Side-chain changes in an antibody against RimP

The surface that this antibody covers on RimP, a ribosome maturation factor from Bacteroidota, spans one face of a helix, the neighbouring strands and the loops around them. It mixes exposed hydrophobic side chains with charged and polar groups, many of them acidic.

Target sequence: MLSKELLKEWVNEVLENTDRFLVDIAIKNDDLILVFLDSDTSLNIDHCVEVSRHIESKLNRDEEDYELRVSSSGLDHPLSLPRQYVKNIGRSIRLELNDGSSHLGKIISADEQQVTIVEIVEKKRNKIKQQETAGELTVAYSDIKEGWPVISFN

Starting antibody Fv: VH: QVQLQQSGPRLVRPSQTLSLTCAISGDSITSSRIYWSWIRQSPSRGLEWLGRTSYKSSWYNDYAVSVKSRITVNPDTSRNQFTLQLNSVTPEDTALYYCARTGRIYNFYYFDYWGQGTLVTVSS VL: QSALTQPASVSGSPGQSITISCTGTSSDVGVSIIVSWYQQHPDKAPKVLLYDNSKRPSGVSSRFSGSKSGNTASLTISGLQAEDQADYHCSSTTLNINIVFGGGTKLTVL

This is the structural model for those sequences.
């Protein structure tokens, strides 16, 4: 039986001594395996293929109908590790907190326990909606339900 | 020999649903390691992959971000065919639509058999 | 900006060899690019020529060959013939598993 712990071991054999790291593994119906990677610098398709080839070398490739997808977390996945928040200092994110609140802001600092953003709020002036900066907001990762990268030109 | 035969209306009004059918012969819609895609082509956008369906122990669908909110690809195992539904169409959806059988090598997909194409015009 | 860049057109004379390039333009396409190639005659569906850079399906002439160097894949047509006049497209997959096509290359046989 294929397990997440065994898959993590195999992935980390490839990633050892690199700035690339495993973000998450999801196994659906025992036949769709999703492996999400990130990097402190940049991740390219060759890095994903290297991991894919390594995993397939460990599996019985001829006897099971499965699909293995090794990809970046991209904009389609929330930030889930402190390391990802550190990587994104200077970029905009949307934080959904466990209390149900939602915050849009630019990350100005992050460490192993928390992230700080300069919050952007929408306000009406003369019945026209505008975005303005609000103060700093510091949030422990344990209080974050989901953190989502946002495309920003600011 | 695998053949893909397309059918469906060629004229659709704005805001309506574009619906096309692709019938498969020489292969099964549930064939392992095979995917079934819709692709369109227009002068302004060139070739554009829209989405696919595939079967393992269940059906999986994957859609292009550009149309994800409006698209559904529906398999029909009893007729060995699959359909494209694209909701809320506008004139920008005018294009030549193709279905295609899709193979996979690691992270990469390729289209080894294509339907004949259906030019769909969206206009009032 | 497309993730894959092809020249808009190329031309050659019968009997010559020509090459069409497909270049990854972002980090989403790796240093070891992997593409498939399609030939499309006017008013016809595309037809796969190569996949996995250089593999030819049954029924595709050995005059069509593929190679890569870094982030550029190449389609080479040797012994150019009049019926090779067509549009040629490359396709690949991005880091987040989106399928993309190059802009296409119009081949003119002189």
């Amino acid at each position: 039986m294929l397990s997440k712990e065994l898959l993590k071991e195999w992935v980390n054999e490839v990633l050892e001594n690199t700035d690339r790291f495993l973000v998450d593994i999801a196994i659906k119906n025992d036949d769709l395996i999703l492996v999400f990677l990130d990097s402190d610098t940049s991740l390219n398709i060759d890095h994903c293929v290297e991991v894919s080839r390594h995993i397939e070398s460990k599996l019985n490739r001829d006897e099971e109908d499965y699909e293995l997808r090794v990809s970046s977390s991209g904009l389609d996945h929330p930030l889930s590790l402190p390391r990802q928040y550190v990587k994104n200092i200077g970029r905009s994110i949307r934080l959904e907190l466990n209390d149900g609140s939602s915050h849009l802001g630019k990350i100005i600092s992050a460490d192993e326990q928390q992230v700080t953003i300069v919050e952007i709020v929408e306000k009406k002036r003369n019945k026209i909606k505008q975005q303005e900066t609000a103060g700093e907001l510091t949030v422990a990762y344990s209080d974050i339900k989901e953190g989502w990268p946002v495309i920003s030109f600011n | 020999q695998v053949q893909l035969q397309q059918s469906g209306p060629r004229l659709v009004r704005p805001s309506q649903t574009l619906s096309l059918t692709c019938a498969i012969s020489g292969d099964s819609i549930t064939s392992s390691r095979i995917y079934w895609s819709w692709i369109r082509q227009s002068p302004s956008r060139g070739l554009e992959w829209l989405g696919r369906t595939s079967y393992k122990s269940s059906w999986y669908n994957d859609y292009a971000v550009s149309v994800k909110s409006r698209i559904t690809v529906n398999p029909d195992t009893s007729r060995n065919q699959f359909t494209l539904q694209l909701n809320s169409v506008t004139p920008e959806d005018t294009a030549l639509y193709y279905c295609a059988r899709t193979g996979r090598i690691y992270n990469f997909y390729y289209f080894d058999y294509w339907g004949q194409g259906t030019l769909v015009t969206v206009s009032s | 900006q497309s993730a894959l860049t092809q020249p808009a057109s190329v031309s050659g004379s019968p009997g010559q060899s020509i090459t069409i390039s497909c270049t990854g333009t972002s980090s989403d396409v790796g240093v070891s690019i992997i593409v498939s190639w399609y030939q499309q005659h006017p008013d016809k569906a595309p037809k796969v020529l190569l996949y996995d850079n250089s593999k030819r399906p049954s029924g595709v002439s050995s005059r069509f060959s593929g190679s890569k160097s870094g982030n550029t894949a190449s389609l080479t047509i040797s012994g150019l013939q009049a019926e090779d006049q067509a549009d040629y497209h490359c396709s690949s997959t991005t880091l987040n598993i989106n399928i993309v096509f190059g802009g296409g290359t119009k081949l003119t046989v002189l």

Binder residues are labelled VH or VL and numbered sequentially along each chain, without an antibody numbering scheme. All structures and effects described here are a model's predictions, plausible but untested by experiment.

In the starting design, the second CDR of VH lay against target N29, D31 and L32. The third reached across the helix, from target I45 to E56, and hydrogen bonded to the adjacent strand. Side chains from all the VH CDRs met at target E67, while VL covered target L43 to D46, S71 and S72. This design was the first running best.

The first design, VH R33K+Y60F, ranked lower than the start. VH R33 had hydrogen bonded to the backbone of target E64, and the shorter lysine found no lasting partner. Phenylalanine at VH 60 rested against target K28 and L32 but lacked the hydroxyl that had bonded to target N29 and D31. The salt bridge from VH K56 to target E67 also disappeared. Either change could have been responsible, and neither was kept.

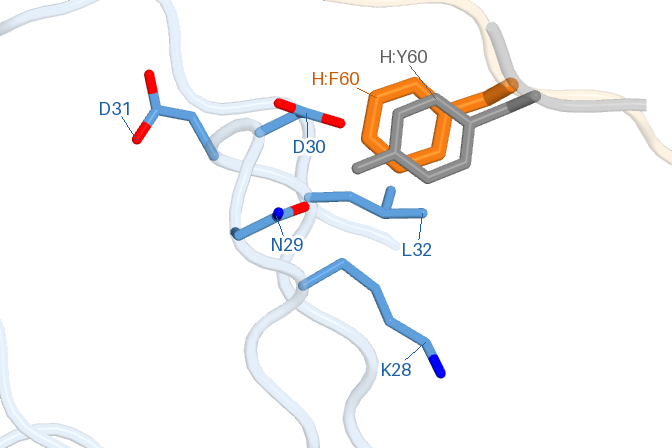
VH Y60F beside target K28, N29, D31 and L32, with the old side chain in gray, the new one in orange and target residues in blue. Each close-up shows one of several predicted models, with close polar atoms joined by dashes; a bond that most other predictions lack is treated as absent in the text.

With VH F108M, computed binding went down. The phenylalanine ring had covered target I45 and V49 on the helix, whereas methionine made no stable contact. The antibody also shifted, and VH S57, S58 and Y60 lost hydrogen bonds around target N29 and D31. Methionine is hydrophobic too, but its flexible chain may have held this patch less firmly.

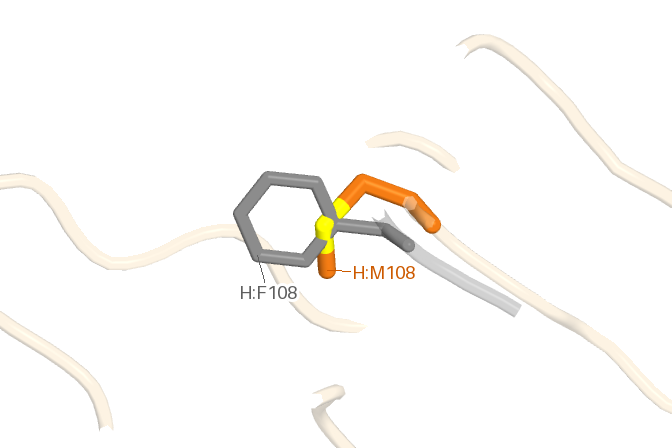
VH F108M, with the old binder overlaid on the new pose.

VH K56R+R104H was predicted to be neutral. Arginine at VH 56 kept the salt bridge to target E67, lay along target D65 and Y66, and bonded to the backbone of target D31. Histidine at VH 104 only grazed target E67 and L68, giving up the packing and backbone hydrogen bond of the arginine it replaced. A gain at one position may have offset a loss at the other. The start remained the running best.

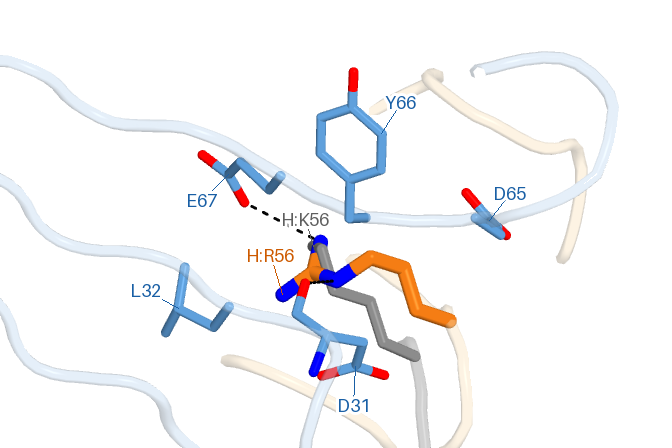
VH K56R with target D31, D65, Y66 and E67.

VH K56R+R104K ranked higher and became the running best. VH R56 made much the same contacts as in the previous design. Lysine at VH 104, however, preserved the hydrogen bond to the backbone of target L68 and added a salt bridge to target E67. The two paired designs differed only at VH 104, so lysine suited that site better than histidine, probably through its reach and positive charge. How the gain over the start was divided between the two changes remained unknown.

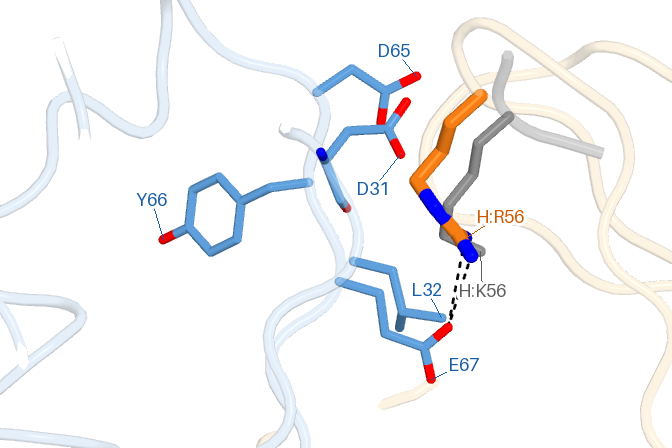
VH K56R among target D31, L32, D65, Y66 and E67.

VH K104D was predicted to be strongly deleterious. Aspartate retained none of the lysine's contacts with target E67 and L68. Further along the loop, VH Y106 left target R53 and VH N107 lost its bond to the backbone of target V70. A short acidic side chain was probably repelled by target E67, unsettling its neighbours, and new VL contacts with the helix did not compensate.

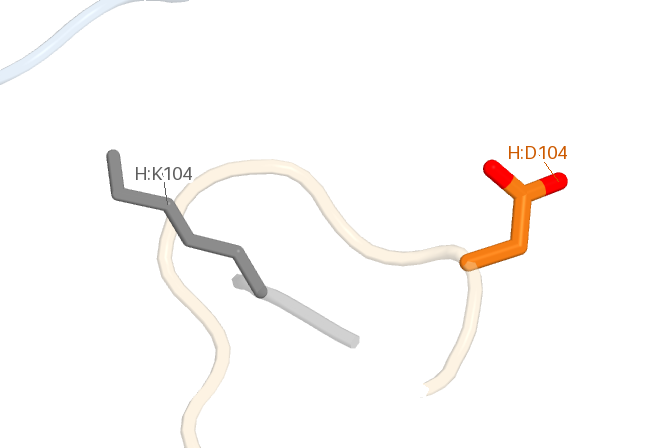
VH K104D, with the old binder superimposed on the new pose.

Computed binding stayed about level with VL N96Q. The asparagine had only brushed target S71, S72 and D76, while the longer glutamine hydrogen bonded to target S72 and touched target G74. An exposed hydrogen bond often gains little because it replaces one with water, which may have been the case here. The change was not carried forward.

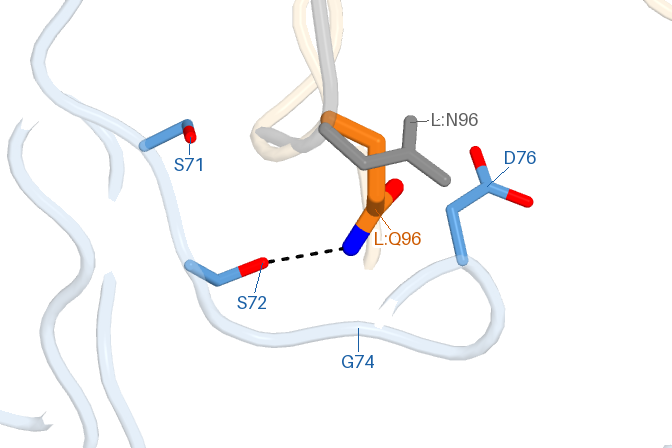
VL N96Q near target S71, S72, G74 and D76.

VH Y60W was expected to hurt. Tyrosine had hydrogen bonded to target N29, D31 and the backbone of K28. Tryptophan lay against all of these but kept only the bond to target D31. Together with the earlier design containing phenylalanine here, this suggested that the polar turn of the target favored the tyrosine hydroxyl over aromatic surface alone.

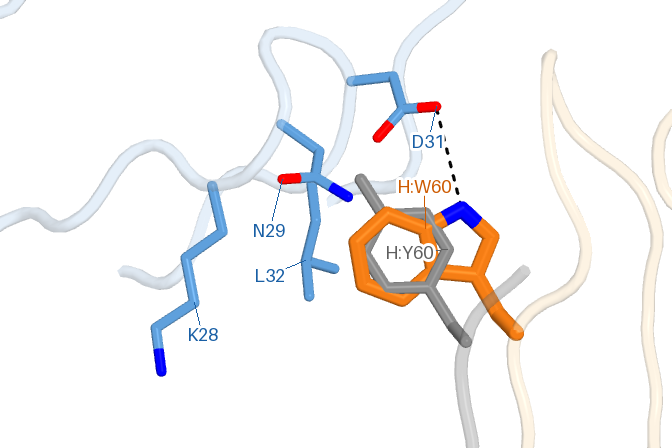
VH Y60W with target K28, N29, D31 and L32.

VL S32T was predicted to be harmless, though no better, and serine stayed. Both side chains offered a hydroxyl to target D46 and made the same hydrogen bond. The extra methyl group of threonine found no new contact.

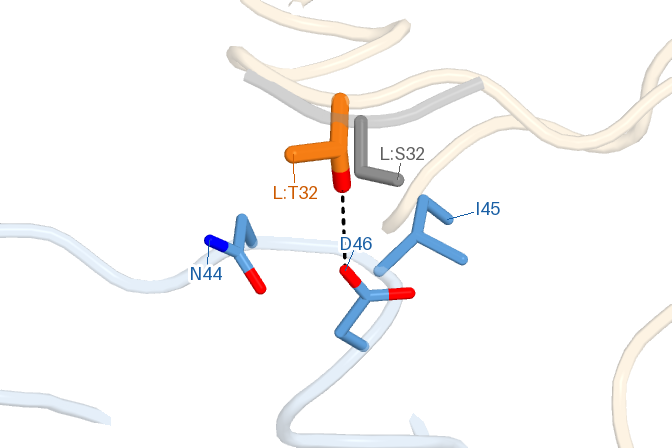
VL S32T beside target N44, I45 and D46.

In the other chain, VH S32K left the ranking about where it was. Serine had hydrogen bonded to target D65, and lysine leaned against that residue without forming a salt bridge. Simply bringing a positive charge near an acid was apparently not enough, and the running best stood.

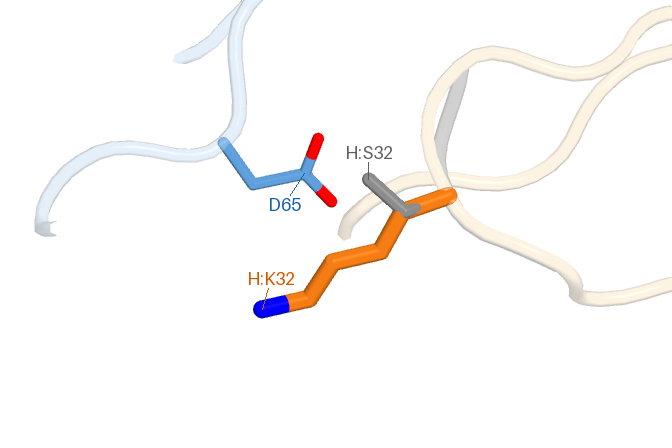
VH S32K next to target D65.

VL N96Y also came out neutral in the prediction and was set aside. The ring settled against target S72, which asparagine had scarcely reached. Since neither glutamine nor tyrosine made a clear difference, this position seemed tolerant of substitution while contributing little.

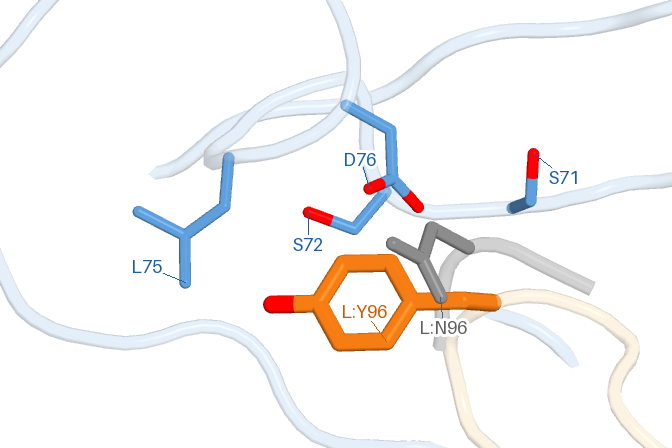
VL N96Y with target S71, S72, L75 and D76.

With VH S54F, computed binding went up. Serine had made no lasting contact, and the much larger phenylalanine reached target E67. VH K104 stopped packing against that glutamate but kept its salt bridge, and VH S32 lost its bond to target D65. Even a charged side chain has a hydrocarbon stem, and the ring plausibly helped by filling the space beside it. This design became the running best, carrying VH S54F+K56R+R104K.

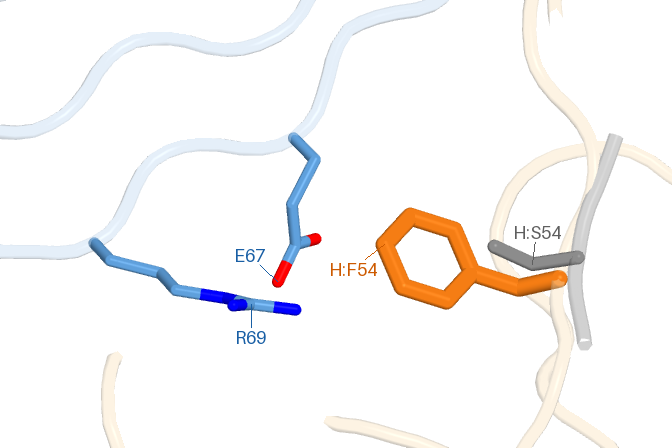
VH S54F beside target E67 and R69.

VH K104G was predicted to be harmful. Removing the side chain relieved a close approach to the positive charge of target R69, but it also removed the salt bridge to target E67 and the bond to the backbone of target L68. Those contacts appeared to be worth more than the repulsion cost, although glycine may also have loosened the loop. Lysine was retained.

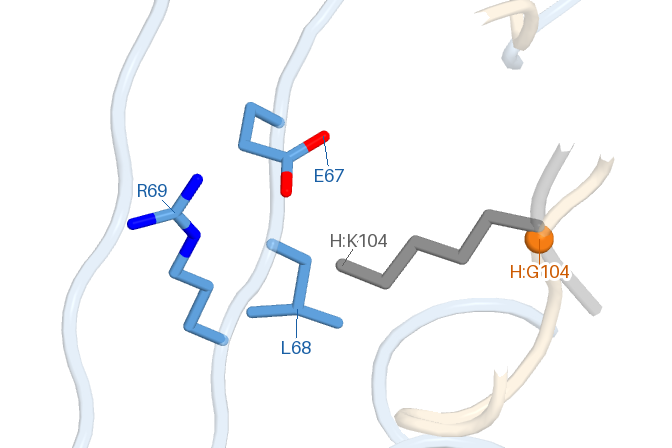
VH K104G with target E67, L68 and R69.

The pair VH S57N+S58N ranked about the same as the running best and was not kept. At VH 57, asparagine still bonded to target D31, though the backbone hydrogen bond was gone. At VH 58, it rested on target N29 and moved its hydrogen bond from there to target D31. VH R56 also lost its salt bridge to target E67, and the contacts did not make clear why these losses cost so little.

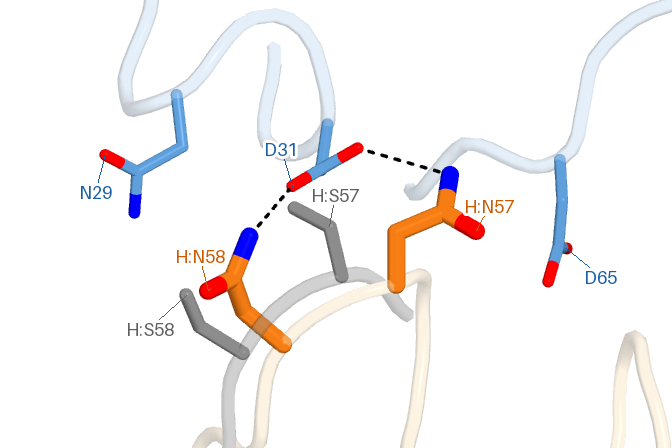
VH S57N+S58N near target N29, D31 and D65.

VH F108V was predicted to be beneficial and joined the running best. Phenylalanine had touched target I45 and V49, and valine touched only I45. Around it, however, VH N107 gained contact with target C48, VH Y60 closed onto target D31, and VH S32 regained its bond to target D65, while VH S58 lost its bond to target N29. A compact, branched side chain may have let the antibody seat more closely. Unlike methionine at this position, valine still held on to the helix.

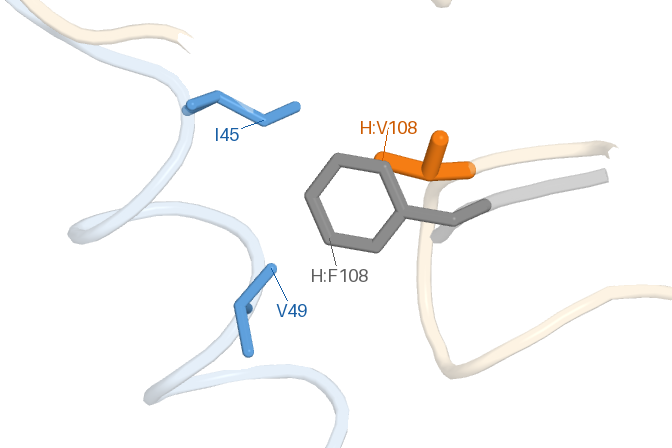
VH F108V with target I45 and V49.

VH N107Q made little difference to computed binding, so asparagine stayed. Both amides bonded to the backbone of target V70 and lay against target C48 and V49. Glutamine added a hydrogen bond to target S52 and packing against target R69 and V70, but left target I45. That loss, and the cost of ordering a longer side chain, may have cancelled the additions.

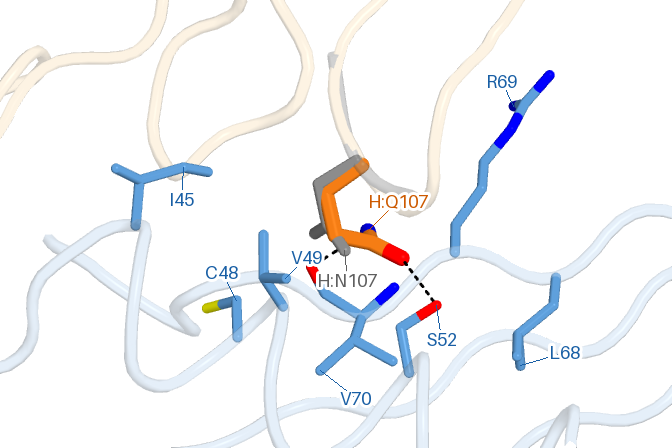
VH N107Q among target I45, C48, V49, S52, R69 and V70.

The best design overall carried VH S54F+K56R+R104K+F108V, and its predicted binding ranked far higher than that of the start.

Final antibody Fv: VH: QVQLQQSGPRLVRPSQTLSLTCAISGDSITSSRIYWSWIRQSPSRGLEWLGRTFYRSSWYNDYAVSVKSRITVNPDTSRNQFTLQLNSVTPEDTALYYCARTGKIYNVYYFDYWGQGTLVTVSS VL: QSALTQPASVSGSPGQSITISCTGTSSDVGVSIIVSWYQQHPDKAPKVLLYDNSKRPSGVSSRFSGSKSGNTASLTISGLQAEDQADYHCSSTTLNINIVFGGGTKLTVL

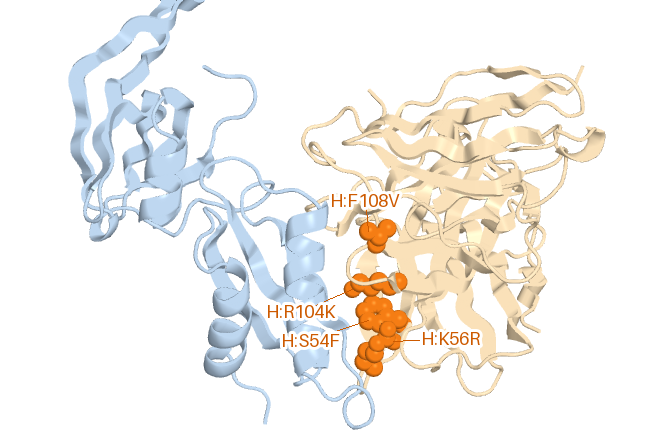
The whole final complex, with RimP in pale blue, the antibody in pale orange and the side chains that differ from the start as orange spheres.

Taken together, the predictions favored a binder that surrounded target E67 with complementary chemistry. Long, positive side chains at VH 56 and 104, arginine and lysine in the best combination, supplied salt bridges and reached the target backbone. VH Y35 and Y109 added hydrogen bonds, and phenylalanine at VH 54 added packing. At the turn containing target N29 and D31, the preference was for tyrosine at VH 60, with its hydroxyl intact.

On the helix, the predictions favored a compact hydrophobic residue at VH 108 against target I45, alongside VH Y106 and an amide at VH 107 bonded to the backbone of target V70. Either serine or threonine at VL 32 served target D46, and the substitutions tried at VL 96 and VH 32, 57 and 58 offered no clear gain. The choices to avoid were an acid above all, or glycine, at VH 104, methionine at VH 108, and rings without a hydroxyl at VH 60.